# Recognizing a helix and a strand on a Hahella integron cassette protein

A surface that mixes hydrocarbon with charge poses an awkward problem: a binder must cover the nonpolar side chains without stranding the polar groups beside them. This site, on an integron gene cassette protein from Hahella, combines a helix bearing methionines, isoleucine and charged residues with a strand offering both side chains and backbone hydrogen bonds. All structures and binding outcomes described here were computational estimates, and none was measured.

Target sequence: MNKDIWLIYHKSSLSPRSSINMDGSDYMVGVSAVPAREMMEAIELFKEHLREDYMAPMELWKCVKWGSGDYGLESEIGADIEESVTLAQASNTTITTGISSEFLADLEEELVAVKPG

Starting 92-residue minibinder: SRLLRALARLDPETRAIIIEAVAEVEDEEVLEGVAQIIELYLAEGEEGDPDELLFNVFALLLFAEIAEEAAEEGEGYVYEIDERGRVRGYPQ

Modelled complex:
């Protein structure tokens, strides 16, 4: 049976041991592309994927099937959804992309520093 | 029960999925949360999205499992359901 790719939009904790934690961040915000037959299976696989990398979900915002059309947070959370879906399809594994909490904090400082007057 | 009454008001396909998802759930507080999420969905009437309902139920079950696992390790973890049926979790 063919699997779909499920996109889970989330905020999740990071630890010093997490493979994607290159800057000492406490959390990330992003999208996980999960090959699964059903939404419930996708969420279960997502949890296991995060746990294997010393992460835990903190907020789940949205779970949609790739091809359904509305991926509205992609540009704001630094996710490359098309590339992630392609990799997830090719590998039959969960692919997670996004922005670390330290990177978000640096962006906020830049925006505050550009004040009028 | 509150959950059974809420389930009876759902379309048959969505009801069947939720029944299967909660079949092994024994924690009454979790079952009350599922009922709460269904009731919030039903209150939206025609504007309600059944895929969002399923997502909120599955998210509740996920966070409840995380909270149980944390408690087994002597750690605190709480979750909450907001006014729209969305679920968030927090380490304590």
């Amino acid at each position: 049976m063919n699997k779909d790719i499920w996109l889970i939009y989330h905020k999740s904790s990071l630890s010093p041991r997490s493979s994607i934690n290159m800057d000492g961040s406490d959390y990330m915000v992003g999208v996980s592309a999960v090959p699964a037959r059903e939404m419930m299976e996708a969420i279960e696989l997502f949890k296991e994927h995060l746990r294997e990398d010393y992460m835990a979900p903190m907020e789940l915002w949205k779970c949609v099937k790739w091809g359904s059309g509305d991926y509205g947070l992609e540009s704001e959370i630094g996710a490359d959804i098309e590339e992630s879906v392609t990799l997830a399809q090719a590998s039959n594994t969960t692919i997670t992309t996004g922005i670390s909490s330290e990177f978000l904090a640096d962006l906020e400082e830049e925006l505050v520093a550009v004040k009028p007057g | 029960s509150r959950l059974l009454r809420a389930l009876a008001r759902l379309d048959p396909e969505t009801r069947a999925i939720i029944i299967e998802a909660v079949a092994e759930v024994e924690d009454e507080e979790v079952l009350e949360g599922v009922a709460q999420i269904i009731e919030l969905y039903l209150a939206e009437g025609e504007e309600g999205d059944p895929d969002e309902l399923l997502f909120n139920v599955f998210a509740l079950l996920l966070f409840a499992e995380i909270a149980e696992e944390a408690a087994e390790e002597g750690e605190g973890y709480v979750y909450e359901i907001d006014e729209r049926g969305r679920v968030r979790g927090y380490p304590q």

The binder presented mainly its fourth helix and two strands to the site. Every substitution was made in the binder, and each variant was compared with its parent, the best design up to that point.

## Phe55Met, Leu62Lys, Tyr77Ser and Gly89Ala

With Phe55Met, Leu62Lys, Tyr77Ser and Gly89Ala together, predicted affinity fell sharply. The complex could not be modelled reliably. In the parent, Phe55 had lain against target Met39, Ile43 and Leu60 through Cys63, and Leu62 against target Ile43, Lys47 and Pro57. Binder Tyr77 and Gly89 had hydrogen-bonded to the backbone of target Pro57 and Met58, respectively. Packing and hydrogen bonding may both have suffered, and no single substitution could be blamed.

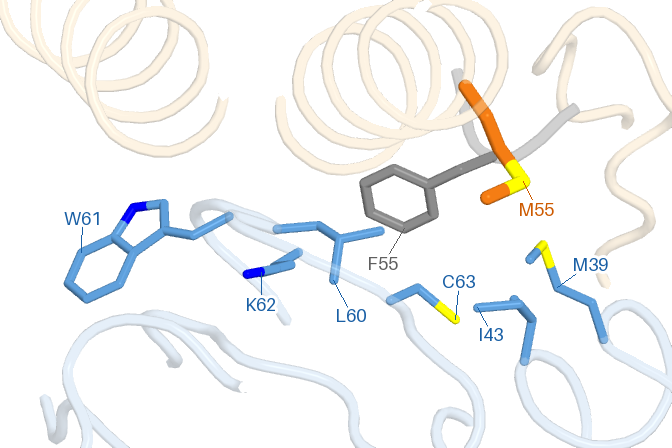
Phe55Met beside target Met39, Ile43 and Leu60 through Cys63, with the old side chain gray, the new one orange and target residues blue. Dashes in these pictures mark polar contacts in a single prediction; the description keeps to bonds found in a majority of the models.

## Leu62Phe, Phe63His, Glu65Leu and Val87Ile

Combining Leu62Phe, Phe63His, Glu65Leu and Val87Ile caused a large fall in predicted affinity. No dependable binding geometry emerged. Binder Phe63 had covered target Pro57, Met58 and Leu60, a nonpolar patch that the more polar histidine might have suited less well. Leucine at binder position 65 also could not reproduce glutamate's salt bridge to target Lys47.

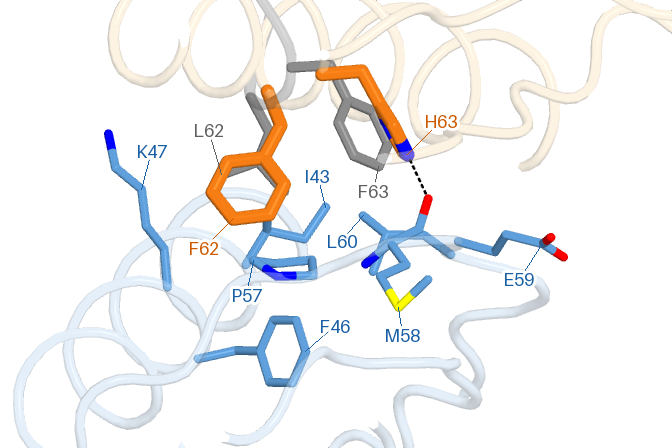
Leu62Phe and Phe63His near target Ile43, Lys47, Pro57, Met58 and Leu60.

## Leu62Phe and Val87Asn

Predicted affinity fell for the pair Leu62Phe and Val87Asn. The binder's placement was again uncertain. Its Leu62 had sat between the target's helix and strand, where a rigid ring may have fitted poorly. Its Val87 had only grazed target Leu60, but asparagine favors strands less than valine does and could have unsettled the binder itself.

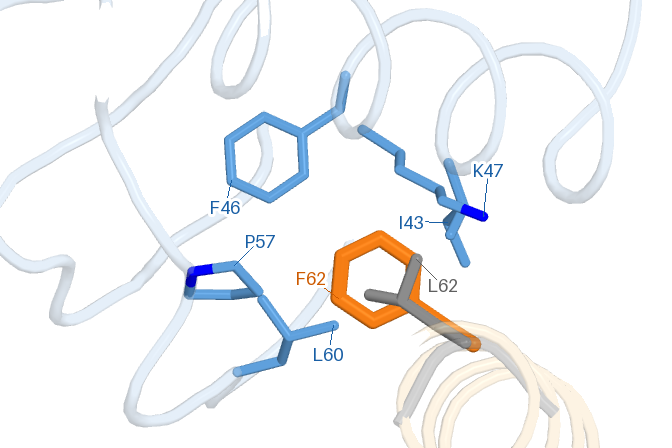
Leu62Phe with target Ile43, Phe46, Lys47, Pro57 and Leu60.

## Phe58Arg, Ala59Val, Phe63Leu and Val87Trp

The variant carrying Phe58Arg, Ala59Val, Phe63Leu and Val87Trp showed a steep fall in predicted affinity. It yielded no trustworthy model. Binder Phe58 had rested on target Met39, Met40 and Ile43, so arginine brought a charge to a nonpolar contact. Meanwhile binder position 63 lost its ring, and positions 59 and 87, both at the fringe of target Leu60, grew bulkier. Any of these changes might have contributed.

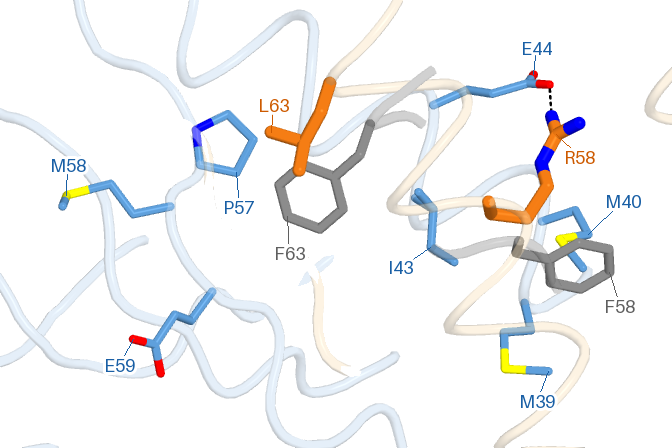
Phe58Arg and Phe63Leu near target Met39, Met40, Ile43, Pro57 and Met58.

## Phe58Lys and Gly89Trp

Phe58Lys with Gly89Trp lowered predicted affinity. The lysine kept contact with target Met40 and Ile43 and formed a salt bridge to Glu44, but left Met39. The tryptophan merely brushed target Met58, and glycine's backbone hydrogen bond to that residue was gone.

Elsewhere, binder Ile17 and Leu54 reached the target's helical methionines, while binder Ala21, Leu62 and Phe63 each lost a contact. The interface appeared to have shifted, at a cost the new salt bridge did not repay.

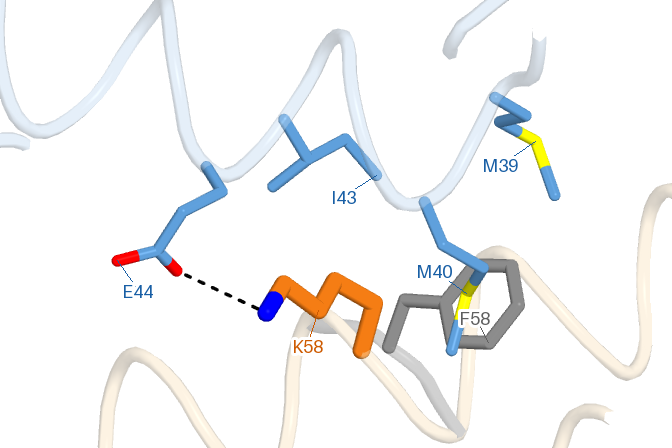
Phe58Lys with target Met39, Met40, Ile43 and Glu44.

## Phe55Tyr, Phe58Arg, Phe63Tyr and Val87Met

A large fall in predicted affinity followed Phe55Tyr, Phe58Arg, Phe63Tyr and Val87Met. The bound arrangement was too uncertain to interpret. All three of the binder's interfacial phenylalanines had gained polar groups, and shedding water from those groups against a largely nonpolar surface may have been costly.

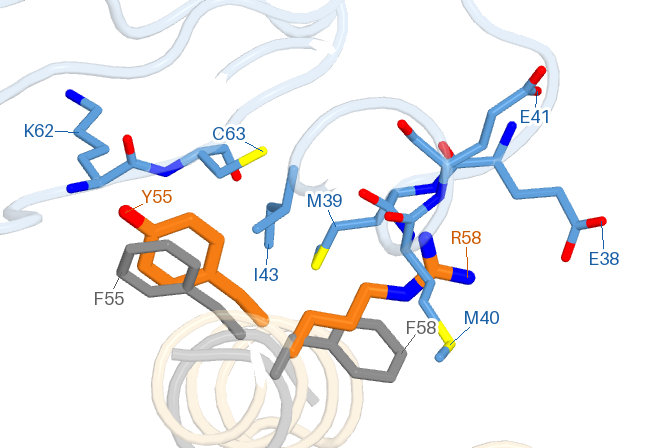
Phe55Tyr and Phe58Arg, with the variant superposed on the parent's pose, near target Met39, Met40, Ile43, Lys62 and Cys63.

## Phe55Trp and Glu65Ile

When Phe55Trp was paired with Glu65Ile, predicted affinity fell steeply. No convincing complex was obtained. Tryptophan may have been too large for the space binder Phe55 had filled between target Met39, Ile43 and the strand. Isoleucine, however, also removed the charge that paired with target Lys47, and the two effects could not be separated.

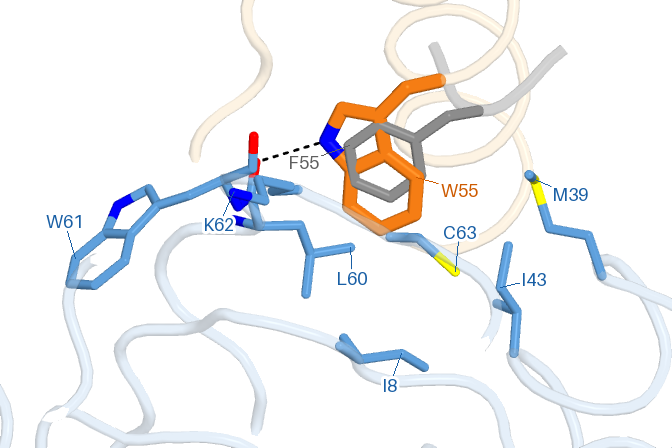
Phe55Trp among target Ile8, Met39, Ile43 and Leu60 through Cys63.

## Arg88Lys

Predicted affinity rose with Arg88Lys, and this variant became the parent. Both side chains lay against target Glu59, and both carried a positive charge compatible with that acidic neighbor. The unchanged contact did not explain the gain.

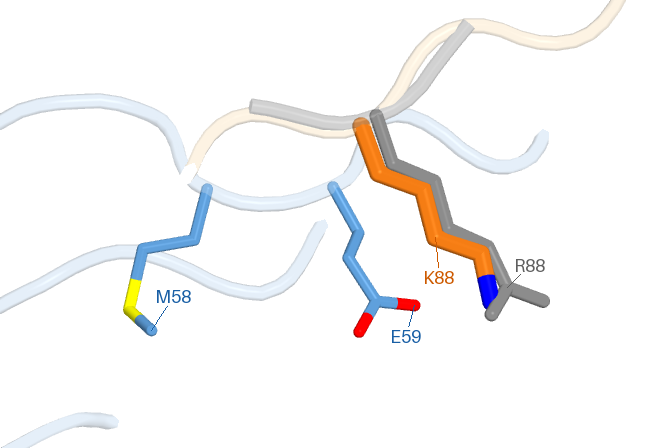
Arg88Lys beside target Met58 and Glu59.

## Ile66Pro

Ile66Pro brought a fall in predicted affinity. The isoleucine had packed against target Lys47 and Pro57, whereas proline made no persistent contact with the target. Because proline lacks a backbone amide hydrogen, it may also have distorted the binder's fourth helix.

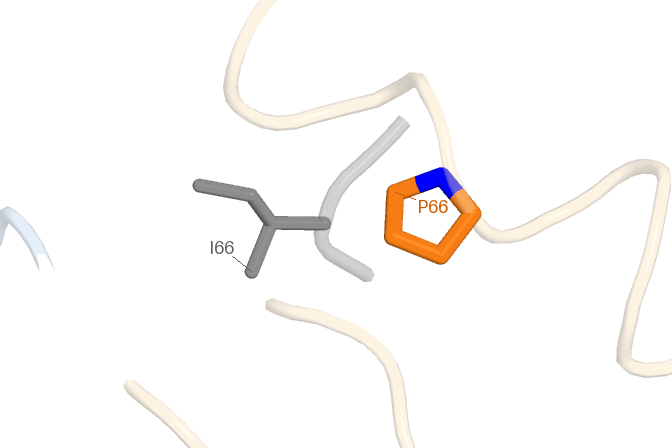
Ile66Pro, with the parent superposed on the new pose and no target residue near enough to be drawn.

## Ala21Asp

Predicted affinity fell on introducing Ala21Asp. Aspartate, on the binder's second helix, touched target Met40 just as alanine had. A methionine side chain offers a carboxylate little in return for lost hydration, which was a plausible source of the penalty.

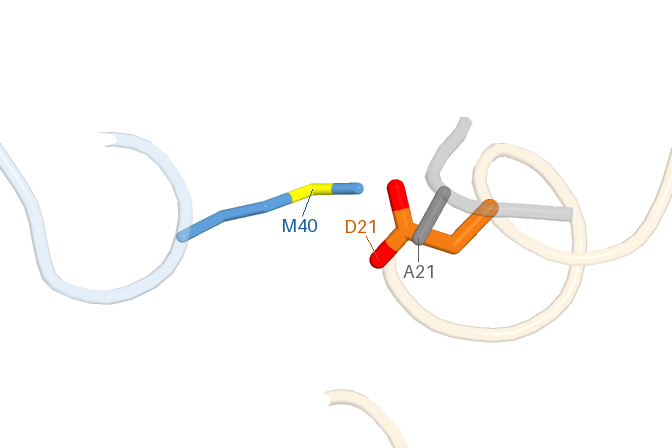
Ala21Asp next to target Met40.

## Glu65Arg

The charge reversal Glu65Arg reduced predicted affinity. Glutamate had formed a salt bridge with target Lys47. Arginine bridged to target Glu44 instead, but its positive charge remained close to Lys47. That repulsion, together with the loss of the original pair, probably outweighed the new attraction.

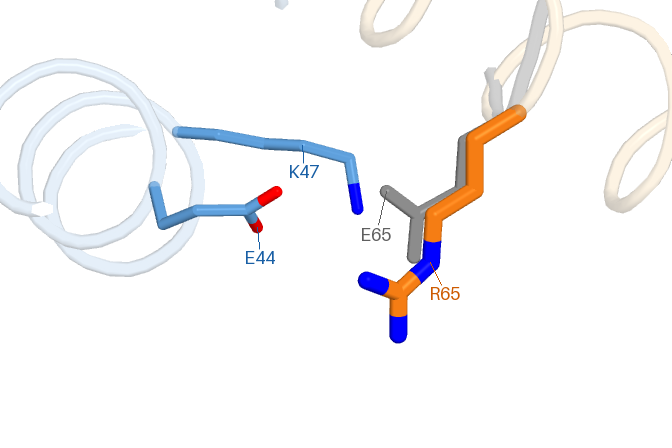
Glu65Arg with target Glu44 and Lys47.

## Asp11Glu, Glu24Asp, Ile66Val and Val87Thr

Together, Asp11Glu, Glu24Asp, Ile66Val and Val87Thr produced a large rise in predicted affinity and were all carried forward. The two loop substitutions made no lasting target contact. Valine preserved isoleucine's packing on target Lys47 and Pro57, and threonine grazed target Met58 where valine had grazed Leu60.

Binder Phe63 gained contact with target Glu59 and binder Tyr77 with target Ala56, although binder Glu65 now lay near the like charge of target Glu44. The binder may have seated itself slightly better, but these modest changes did not fully explain the gain or identify its source.

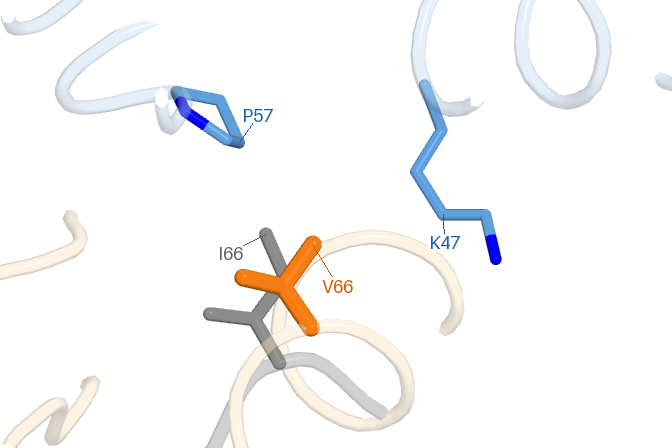
Ile66Val beside target Lys47 and Pro57.

## Phe63Val, Glu65Ile, Val66Met and Pro91Ala

Predicted affinity fell heavily under Phe63Val, Glu65Ile, Val66Met and Pro91Ala. Where phenylalanine had spanned target Pro57 through Leu60, valine scarcely reached Leu60. Isoleucine gave up the salt bridge to target Lys47, methionine exchanged contact with target Lys47 for Ala56, and alanine lost proline's contact with target Met58.

Binder Ala59 gained packing on target Leu60, but binder Ala21, Leu62 and Tyr77 each lost a contact. Thinner coverage of the strand and the missing charge pair were both likely contributors.

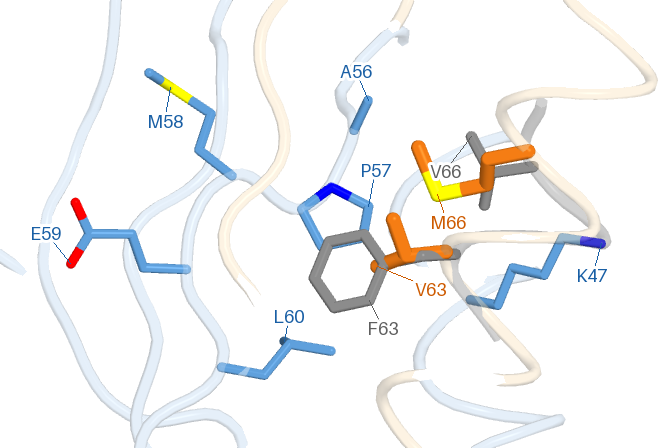
Phe63Val and Val66Met with target Lys47 and Ala56 through Leu60.

## Leu40Ile and Leu62Gln

Leu40Ile and Leu62Gln raised predicted affinity, giving a new parent. Binder position 40 had no stable target contact before or after. Binder Leu62 had touched target Ile43, Phe46, Lys47, Pro57 and Leu60. Glutamine instead lay along target Ile43, Glu44 and Lys47 and hydrogen-bonded to the lysine. Binder Glu69 also gained packing on target Arg51, and binder Glu65 no longer sat close to target Glu44.

A flexible, neutral amide plausibly suited this boundary between hydrocarbon and charge, though a contribution from Leu40Ile could not be excluded.

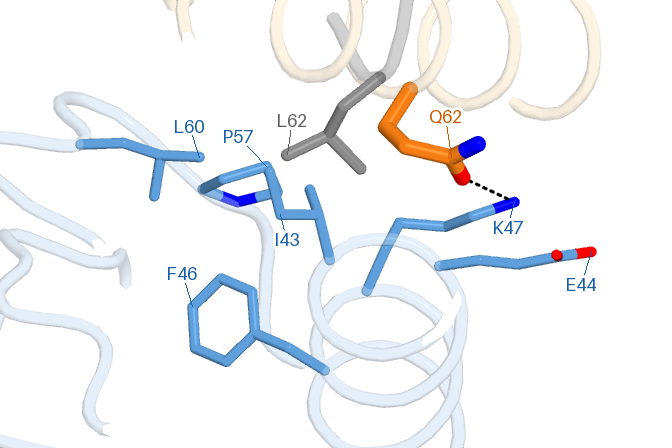
Leu62Gln with target Ile43, Glu44, Phe46, Lys47, Pro57 and Leu60.

## Phe55Tyr, Glu65Gln, Glu69Lys and Arg86Trp

The set Phe55Tyr, Glu65Gln, Glu69Lys and Arg86Trp sent predicted affinity sharply down. Tyrosine kept phenylalanine's contacts and added a hydrogen bond to the backbone of target Trp61. The new tryptophan packed on that same residue, which arginine had only skimmed, and binder Pro91 reached target Ser13.

However, glutamine reduced the salt bridge with target Lys47 to a hydrogen bond, and lysine replaced the bridge to target Arg51 with a like-charge encounter. The electrostatic losses probably outweighed the added contacts.

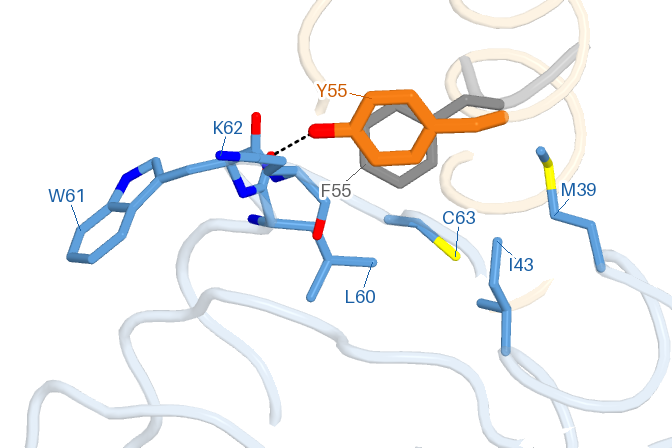
Phe55Tyr among target Met39, Ile43 and Leu60 through Cys63.

## Phe58Tyr

Phe58Tyr left predicted affinity essentially unchanged, and the parent was retained. Tyrosine preserved the packing on target Met39 and Met40 and also touched Ile43. The ring apparently did the same job with or without a hydroxyl.

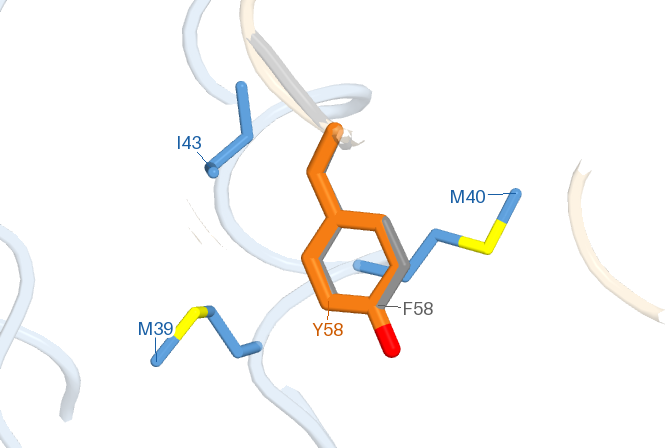
Phe58Tyr against target Met39, Met40 and Ile43.

## Phe55Gln, Phe63Trp, Glu69Val and Lys88Asp

With Phe55Gln, Phe63Trp, Glu69Val and Lys88Asp, predicted affinity fell a long way. The binder could not be placed with confidence. One of its broadly packed rings had become a polar amide and another had been enlarged. Valine could not form a salt bridge with target Arg51, and aspartate put a negative charge at the position facing target Glu59. Their separate costs remained unknown.

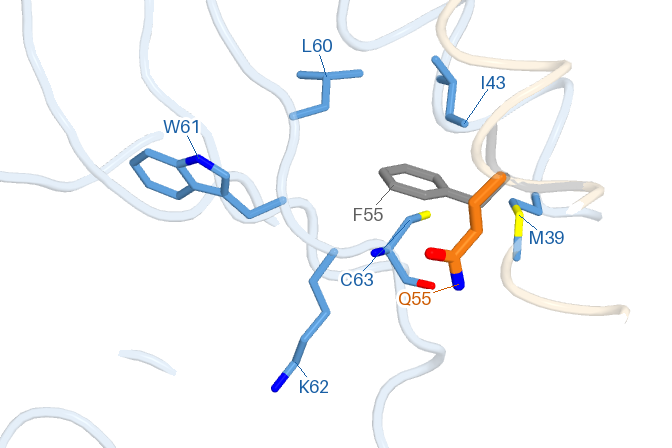
Phe55Gln, with the variant superposed on the parent's pose, near target Met39, Ile43 and Leu60 through Cys63.

## The resulting design

The best design overall carried Asp11Glu, Glu24Asp, Leu40Ile, Leu62Gln, Ile66Val, Val87Thr and Arg88Lys. Its predicted affinity was far above that of the starting binder, and its interface was modelled with confidence.

Final sequence: SRLLRALARLEPETRAIIIEAVADVEDEEVLEGVAQIIEIYLAEGEEGDPDELLFNVFALLQFAEVAEEAAEEGEGYVYEIDERGRTKGYPQ

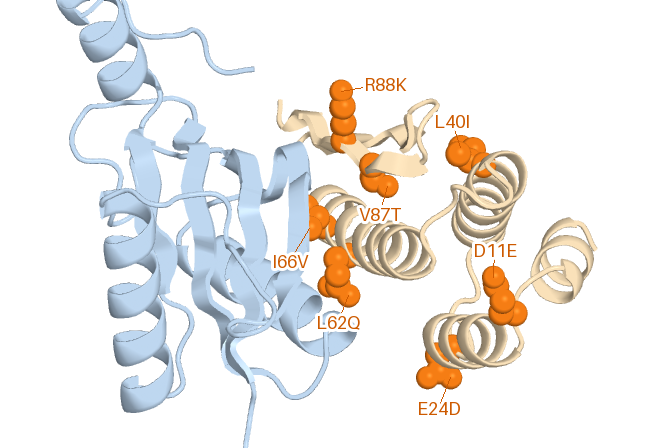
The final complex, with the target pale blue, the binder pale orange and side chains that differ from the start shown as orange spheres.

## What the predictions favored at this site

The predictions favored three aromatic rings on one binder helix. Phe55 covered target Met39, Ile43 and Leu60 through Cys63, and Phe63 covered target Pro57, Met58 and Leu60. Every variant replacing either fared far worse, although always with other substitutions present. Binder position 58 accepted phenylalanine or tyrosine against target Met39 and Met40, while variants with a positive charge there did poorly.

Along the target's charged flank, the favored arrangement paired binder Glu65 with target Lys47 and binder Glu69 with target Arg51. Neutral Gln62 and compact Val66 accompanied them in the binder, each having arrived alongside other changes. The target's strand was held by backbone hydrogen bonds, to Pro57 from binder Tyr77 and to Met58 from binder Gly89, and lysine was preferred to arginine at binder position 88, beside target Glu59.

The clearest things to avoid, each tested alone, were aspartate at binder position 21 against target Met40, arginine at binder position 65 near target Lys47, and proline at binder position 66. More broadly, the predictions favored keeping the nonpolar surface covered and the target's basic residues paired over adding contacts at their expense.